# Side-chain swaps in a nanobody against a Campylobacter sputorum regulator

The site on this putative two-component regulator from Campylobacter sputorum mixes exposed isoleucines and a proline with lysines, acidic residues and a histidine. A binder must cover the nonpolar surface without stranding the neighboring polar groups away from water.

Target, possibly one domain of the protein: MSLNEHKLLWLFIHNIDKIVSYDMINEYVYFGKDTQKSSIHNAITRLKKSLGDIDIINIPSIGYTLKKYKE

Starting nanobody: QVQLQESGGGLVQAGGSLRLSCAASGGINSRYMVGWFRQAPGKEREFVAASFWGRDRTYYADSVRGRFTISRDNAKNTVYLEMNSLKPEDTAVYYCAAARVDDDNDDPYAIWDFWGQGTQVTVSS

The predicted pose of the binder on its target:
């Protein structure tokens, strides 16, 4: 698991059922750098693979949320 | 084309309750997420709540979690926002919006393309 994937996991775990905005991801994981949404998406996809199919959902234009339980 | 119409706004005392409705037409289906946004005077529009049109998954902004409930009535093609324990800071124009999402619900370029005209909610102290 890369450093950015580890930071992303930490961010989601501490915000279960809350919305993690694109701004929060850029600030915490990417040091405030302007990061393409596709790069963020790819990092989340890799994180889902590593963690055995966890329930991370995109809220369009807003960010992502990790649900405690899969539906 | 998807069309959305809000209703149910009004004046309510702090601590009170109100239910907003969003009637959807024009081909909305399980490929859509429907949600509520709000905009207070002098502030940017903010996300309130969202649900998939065809699934029982709901999402809430932190500021409304536990007080607001999003639900839907498939027979009426209508999404509701039940607002309880209302506070003066909930005063805003509330907008219904829809976004087309893919099967995995992780398209990073999905946007809220369809918007209603808004309904005013005013919470007096």
């Amino acid at each position: 698991m890369s450093l950015n994937e580890h930071k992303l996991l930490w961010l989601f775990i501490h915000n279960i059922d809350k919305i993690v905005s694109y701004d929060m991801i850029n600030e915490y994981v990417y040091f405030g750098k302007d990061t393409q949404k596709s790069s963020i998406h790819n990092a989340i996809t890799r994180l889902k693979k590593s963690l055995g199919d966890i329930d991370i959902i995109n809220i369009p234009s807003i960010g992502y949320t990790l649900k405690k339980y899969k539906e | 084309q998807v069309q959305l119409q809000e209703s149910g706004g009004g004046l309510v005392q702090a601590g009170g309750s109100l239910r907003l409705s969003c009637a959807a037409s024009g081909g909305i289906n399980s490929r859509y997420m429907v949600g509520w946004f709000r905009q207070a005077p002098g502030k940017e529009r903010e996300f309130v709540a969202a649900s998939f049109w065809g699934r029982d998954r709901t999402y809430y902004a932190d500021s409304v979690r536990g007080r607001f409930t999003i639900s839907r009535d498939n027979a009426k093609n209508t999404v509701y926002l039940e607002m309880n324990s209302l506070k003066p800071e909930d005063t805003a124009v509330y907008y219904c919006a829809a976004a087309r999402v893919d099967d995995d619900n992780d398209d990073p370029y999905a946007i809220w393309d369809f918007w209603g005209q808004g309904t005013q909610v005013t919470v007096s102290s």

All structures and outcomes here are computed predictions, unverified by experiment. Numbering runs sequentially along each chain and follows no antibody scheme.

In the starting model, the binder's CDR2 lies along the target's strands and reaches its C-terminal E71. Framework F47 covers target I19, I59 and I62, while CDR3 spans the target's P60 loop and the helix bearing K37, S38 and H41. Each step makes one swap in the template, the best binder so far.

Step 1. Y109L replaces a CDR3 tyrosine that rests against target S38. By the model's reckoning, the variant binds as well as the template, which stays unchanged. Leucine finds no steady contact, and binder D106 loses its backbone hydrogen bond to target H41. The ring seems to contribute little at this stage.

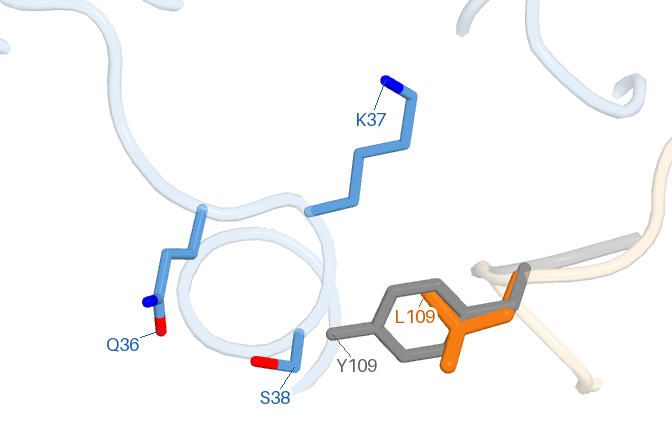
Y109L near target Q36, K37 and S38, with the old side chain in gray, the new one in orange and target residues in blue. The close-ups each come from a single predicted structure, whose polar contacts are dashed; the discussion ignores those that don't recur across predictions.

Step 2. W112Y changes a CDR3 tryptophan that covers target P60 and hydrogen-bonds to its backbone. The predicted effect on binding is unfavorable. The model cannot place the variant with confidence. Tyrosine is aromatic and can donate a hydrogen bond, but probably cannot match the indole's geometry for doing both jobs at once.

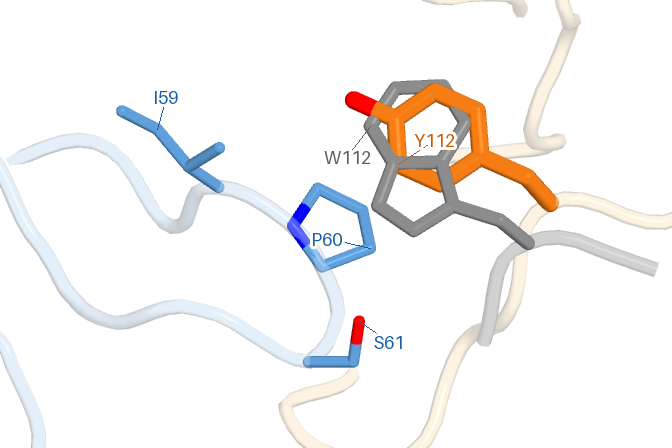
W112Y beside target I59, P60 and S61.

Step 3. A110F enlarges a CDR3 alanine that touches target P60. Assessed in the model, this binder underperforms the template. No reliable binding arrangement emerges, possibly because a rigid phenyl ring is hard to accommodate beside the proline.

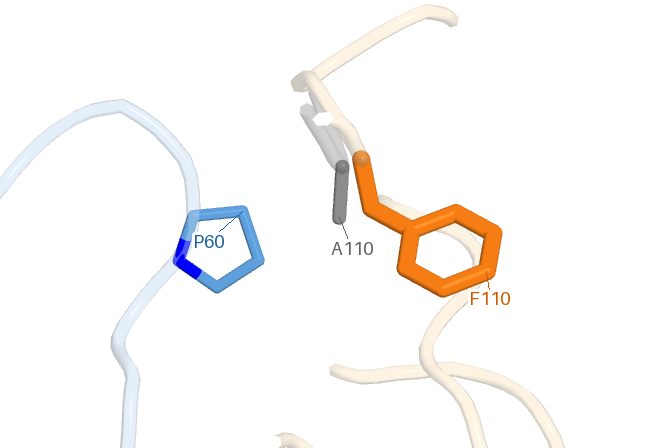
A110F next to target P60.

Step 4. P108R replaces the CDR3 proline lying against target K37 and H41. The variant is predicted to be a weaker binder than the template. Its position on the target is uncertain. Arginine removes proline's backbone constraint and brings positive charge toward a lysine, and either could unsettle this contact.

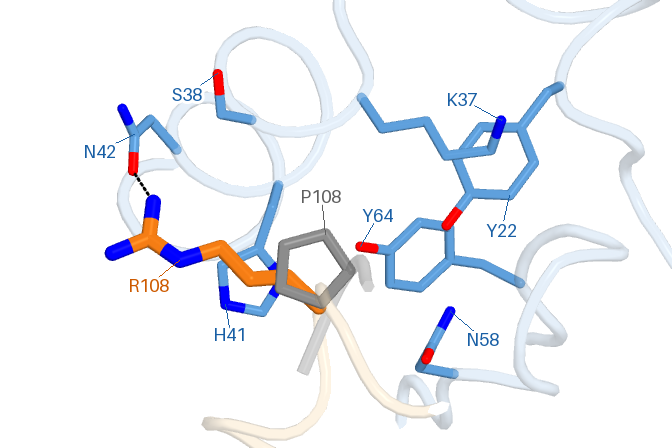
P108R among target residues including K37, S38, H41 and N58.

Step 5. M33R alters the CDR1 methionine in contact with target I59. The computed effect is unfavorable for binding. The model settles on no dependable complex. A likely cause is the cost of shielding a charged group from water against an isoleucine that offers it no partner.

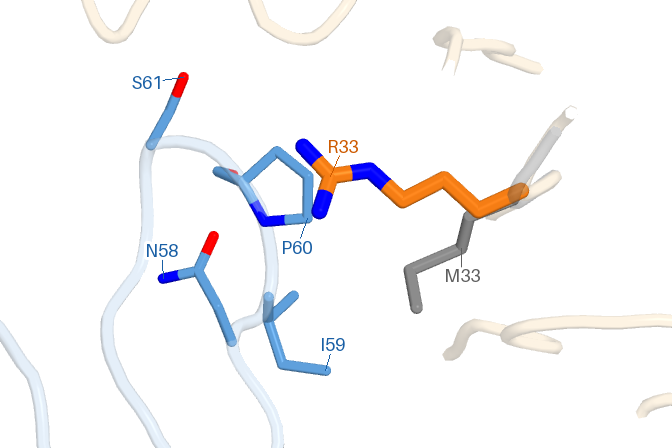
M33R laid onto the template's pose, near target N58, I59, P60 and S61.

Step 6. W112Q returns to the CDR3 tryptophan that stacks against and hydrogen-bonds to target P60. In the prediction, this binder falls below the template. Its docking is unresolved. Glutamine retains an NH donor but lacks a broad ring face, suggesting that a donor alone is insufficient.

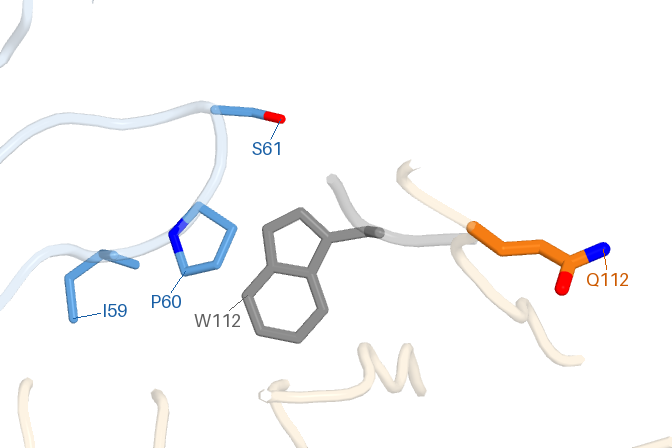
W112Q superposed on the template's pose, beside target I59, P60 and S61.

Step 7. A110L puts leucine in place of the CDR3 alanine against target P60. By the model's reckoning, the variant is as good a binder as the template, and alanine stays. Leucine only grazes target P60 and S61, and binder D106 loses its packing against target H41. Flexible leucine may turn aside where phenylalanine cannot, but the extra bulk brings no evident benefit.

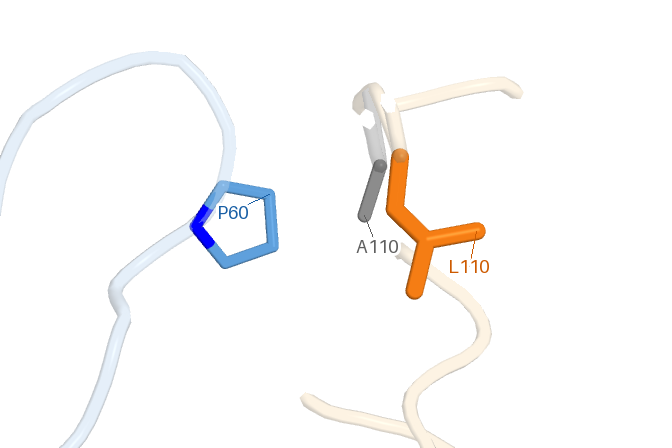
A110L next to target P60.

Step 8. N105M replaces a CDR3 asparagine that hydrogen-bonds to the backbone of target N58 through both its own backbone and its side chain. The predicted effect on binding is neutral, and the swap is not kept. Methionine merely brushes target I57 and N58. The lost bonds may be worth little more than those the same groups can make with water.

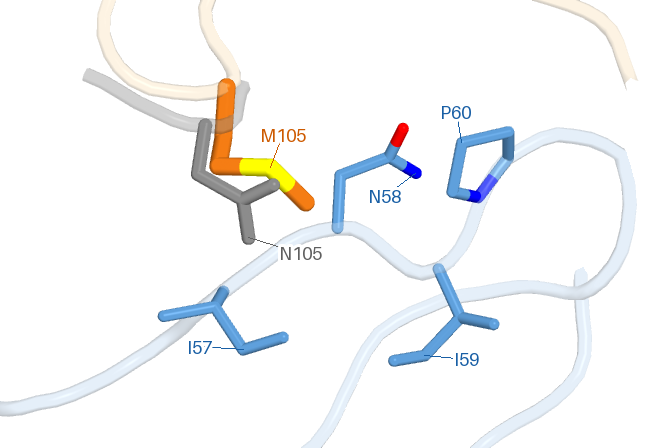
N105M near target I57, N58, I59 and P60.

Step 9. R57K changes a CDR2 arginine that forms salt bridges with target D55 and E71 and lies against K67 and E71. As modelled, the binder underperforms the template. It has no well-defined placement. Positive charge alone evidently does not secure this position, and lysine's long chain and single amine may fit the surrounding groups poorly.

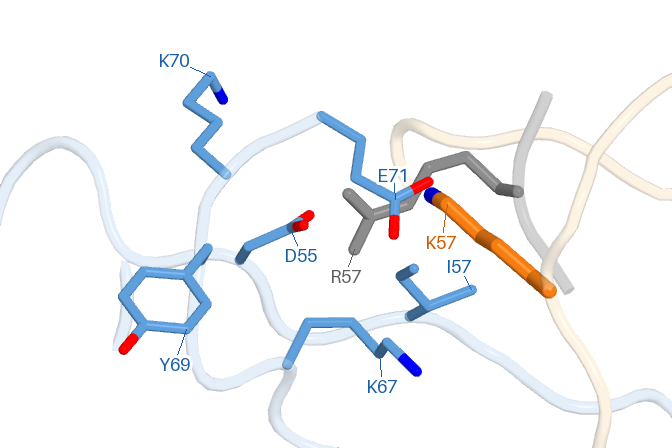
R57K among target residues including D55, K67 and E71.

Step 10. D107P replaces a CDR3 aspartate in marginal contact with target N58. The model rates the variant a weaker binder than the template. The complex becomes uncertain, which so faint a contact does not explain. Aspartate may support a loop shape that proline cannot maintain.

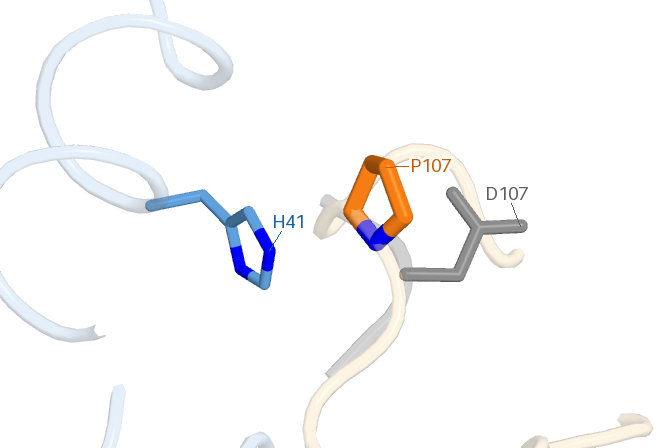
D107P near target H41.

Step 11. D103P replaces a CDR3 aspartate with no steady target contact. The predicted effect is favorable for binding, and the variant becomes the template. Proline also stays clear of the target. Binder R55 gains a salt bridge with target E71, while binder M33 loses contact with I59 and D106 loses its backbone hydrogen bond to H41. These shifts do not clearly explain the gain, which may come from stiffening CDR3 or removing one of its clustered negative charges.

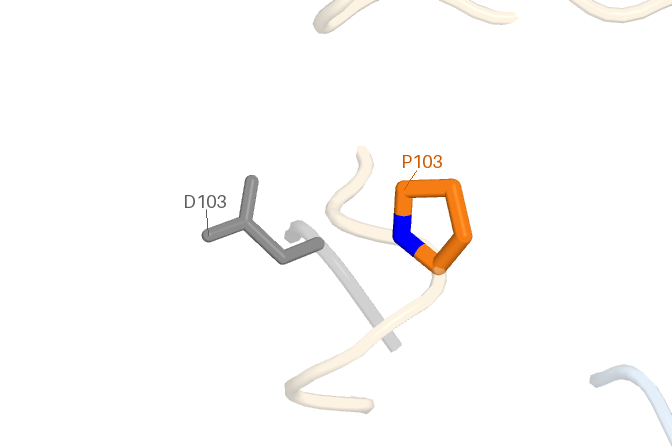
D103P with the old binder laid onto the new pose, and no target residue close enough to draw.

Step 12. W112I puts a branched aliphatic residue in place of the CDR3 tryptophan bound to target P60. In the model, this binder underperforms the template by a wide margin. No trustworthy pose is found. Isoleucine offers neither a ring nor a side-chain donor, and together with tyrosine and glutamine it suggests that the site needs the indole's combination of the two.

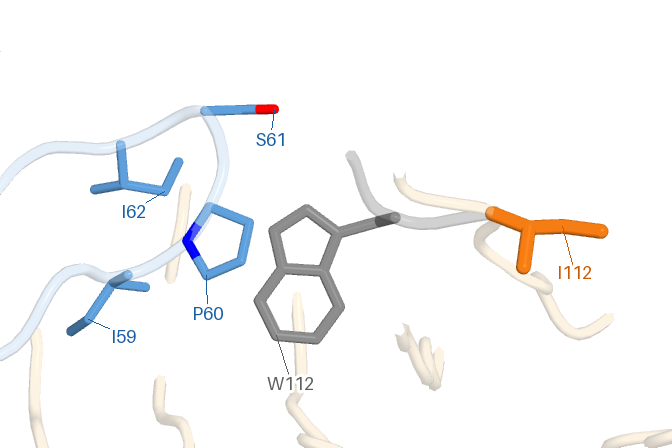
W112I laid onto the template's pose, beside target I59, P60, S61 and I62.

Step 13. R57S shortens the CDR2 arginine that pairs with target D55 and E71 and leans on K67. By the model's reckoning, the variant is a stronger binder, and it becomes the template, carrying D103P/R57S. Serine hydrogen-bonds to target E71 through both backbone and side chain. Binder M33 regains target I59, and D106 gains a hydrogen bond to H41 and contact with N58, although R55 loses its salt bridge with E71. A short polar residue may let CDR2 seat better than either arginine or lysine does.

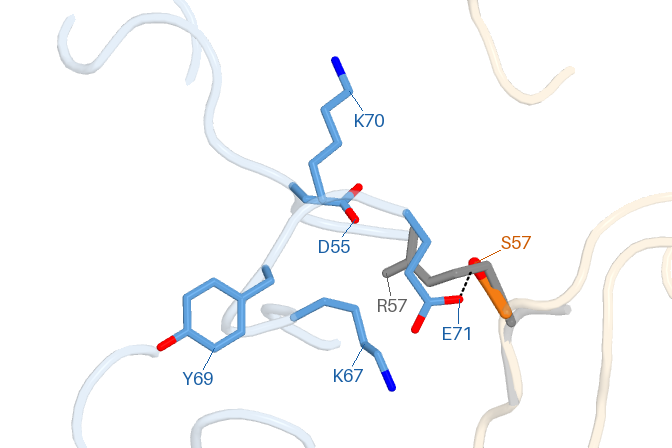
R57S among target residues including D55, K67 and E71.

Step 14. D107K reverses the charge of the CDR3 aspartate that grazes target N58. The computed effect on binding is strongly unfavorable. Lysine only skims target H41 and N58. Binder D106 loses a hydrogen bond to H41, and Y109 loses its contact with K37 and its hydrogen bond to the S38 backbone, both present in the current template. As with proline, the likely fault is a disturbed loop, here perhaps aggravated by positive charge near the lysine-bearing helix.

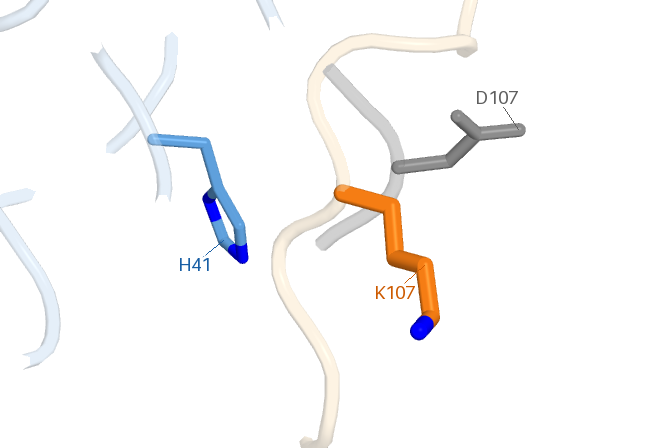
D107K near target H41.

Step 15. P108N replaces the CDR3 proline, which now lies against target K37, S38 and H41. The binder is predicted to fall far short of the template. Asparagine keeps only a faint contact with H41. Binder D106 gains a salt bridge with target K48 but leaves N58, and Y109 again loses its K37 contact and S38 backbone bond. Since neutral asparagine and charged arginine both fare poorly, proline's compact, rigid ring is probably what matters.

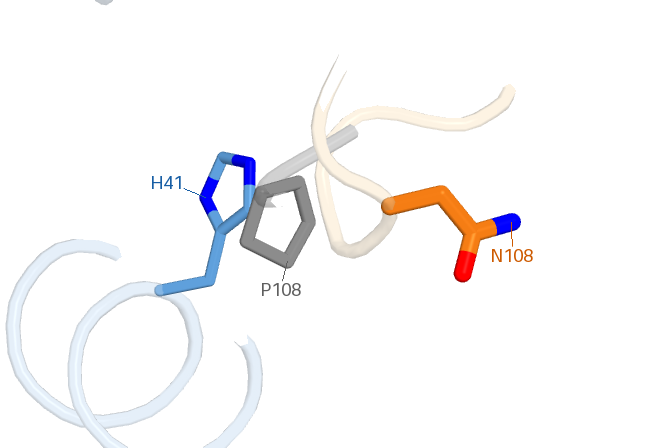
P108N near target H41, with the old binder laid onto the new pose.

Step 16. V101L lengthens a CDR3 valine that touches target P60. The model makes this variant a weaker binder than the template. Leucine still reaches P60, but binder Y109 loses its hydrogen bond to the target S38 backbone. The larger side chain may nudge the loop out of position.

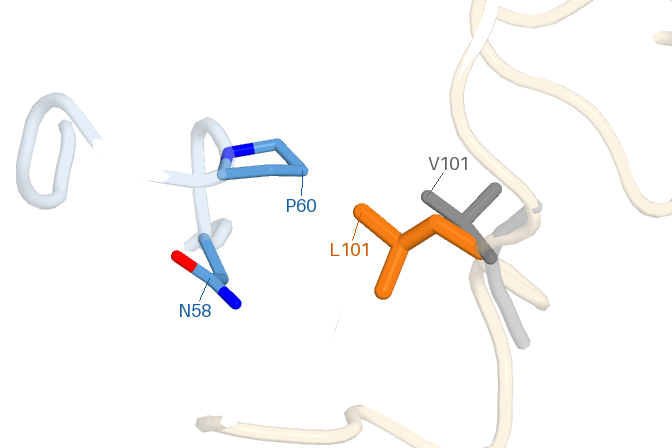
V101L beside target N58 and P60.

Step 17. Y59F removes the hydroxyl from a CDR2 tyrosine nestled against target I57, I59, T65 and K67. The predicted effect is favorable for binding, and the swap joins the template. Phenylalanine keeps the same neighbors, while binder D62 loses contact with target K18. The hydroxyl has no evident hydrogen-bond partner on the target, so removing it probably makes the ring cheaper to bury.

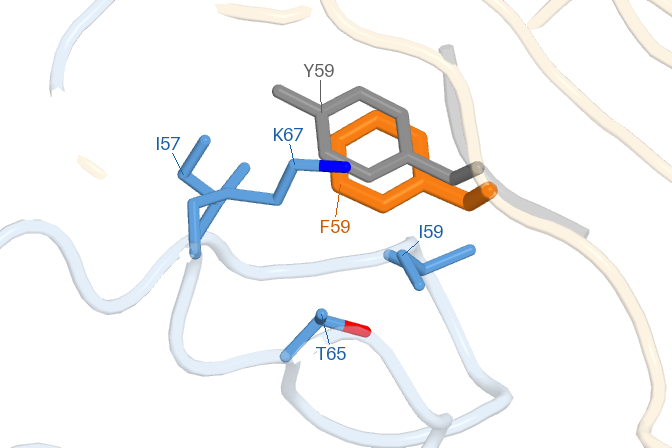
Y59F against target I57, I59, T65 and K67.

Step 18. R55K changes a CDR2 arginine that, in the current template, again lies against target E71 and forms a salt bridge with it. As modelled, the binder performs like the template, which keeps arginine. Lysine makes only glancing contact with E71, suggesting that this salt bridge adds little.

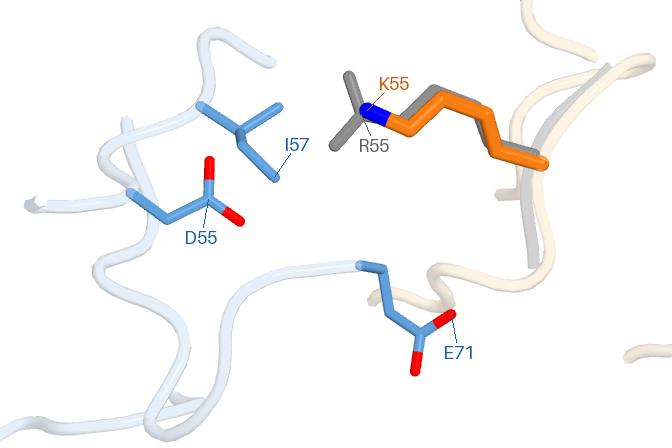
R55K near target D55, I57 and E71.

The best design overall is R57S/Y59F/D103P. It is predicted to bind far better than the starting nanobody, and its interface is modelled with confidence.

Final nanobody: QVQLQESGGGLVQAGGSLRLSCAASGGINSRYMVGWFRQAPGKEREFVAASFWGRDSTFYADSVRGRFTISRDNAKNTVYLEMNSLKPEDTAVYYCAAARVDPDNDDPYAIWDFWGQGTQVTVSS

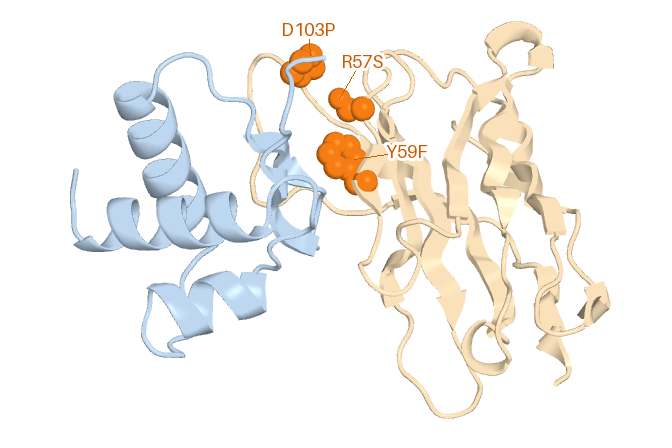
The final complex, with the target in pale blue, the binder in pale orange and the side chains that differ from the start as orange spheres.

The predictions favor nonpolar cover for the target's strands and P60 loop. Binder W112 supplies both a ring and a hydrogen bond at target P60, flanked by the small side chains of V101 and A110. Binder M33 and F59 suit the isoleucine surface, which the untested F37, F47 and F52 also cover. At target E71, a short hydrogen-bonding serine at binder position 57 is preferred to a long cation.

Against the target's helix, the predictions favor a CDR3 that retains D107 and P108, with proline also at position 103, away from the interface. Binder positions 55, 105 and 109 each tolerate the one alternative tried, without predicted gain. The changes to avoid are replacing W112, D107 or P108, placing a charge against target I59, and crowding target P60 with phenylalanine at binder position 110 or leucine at 101.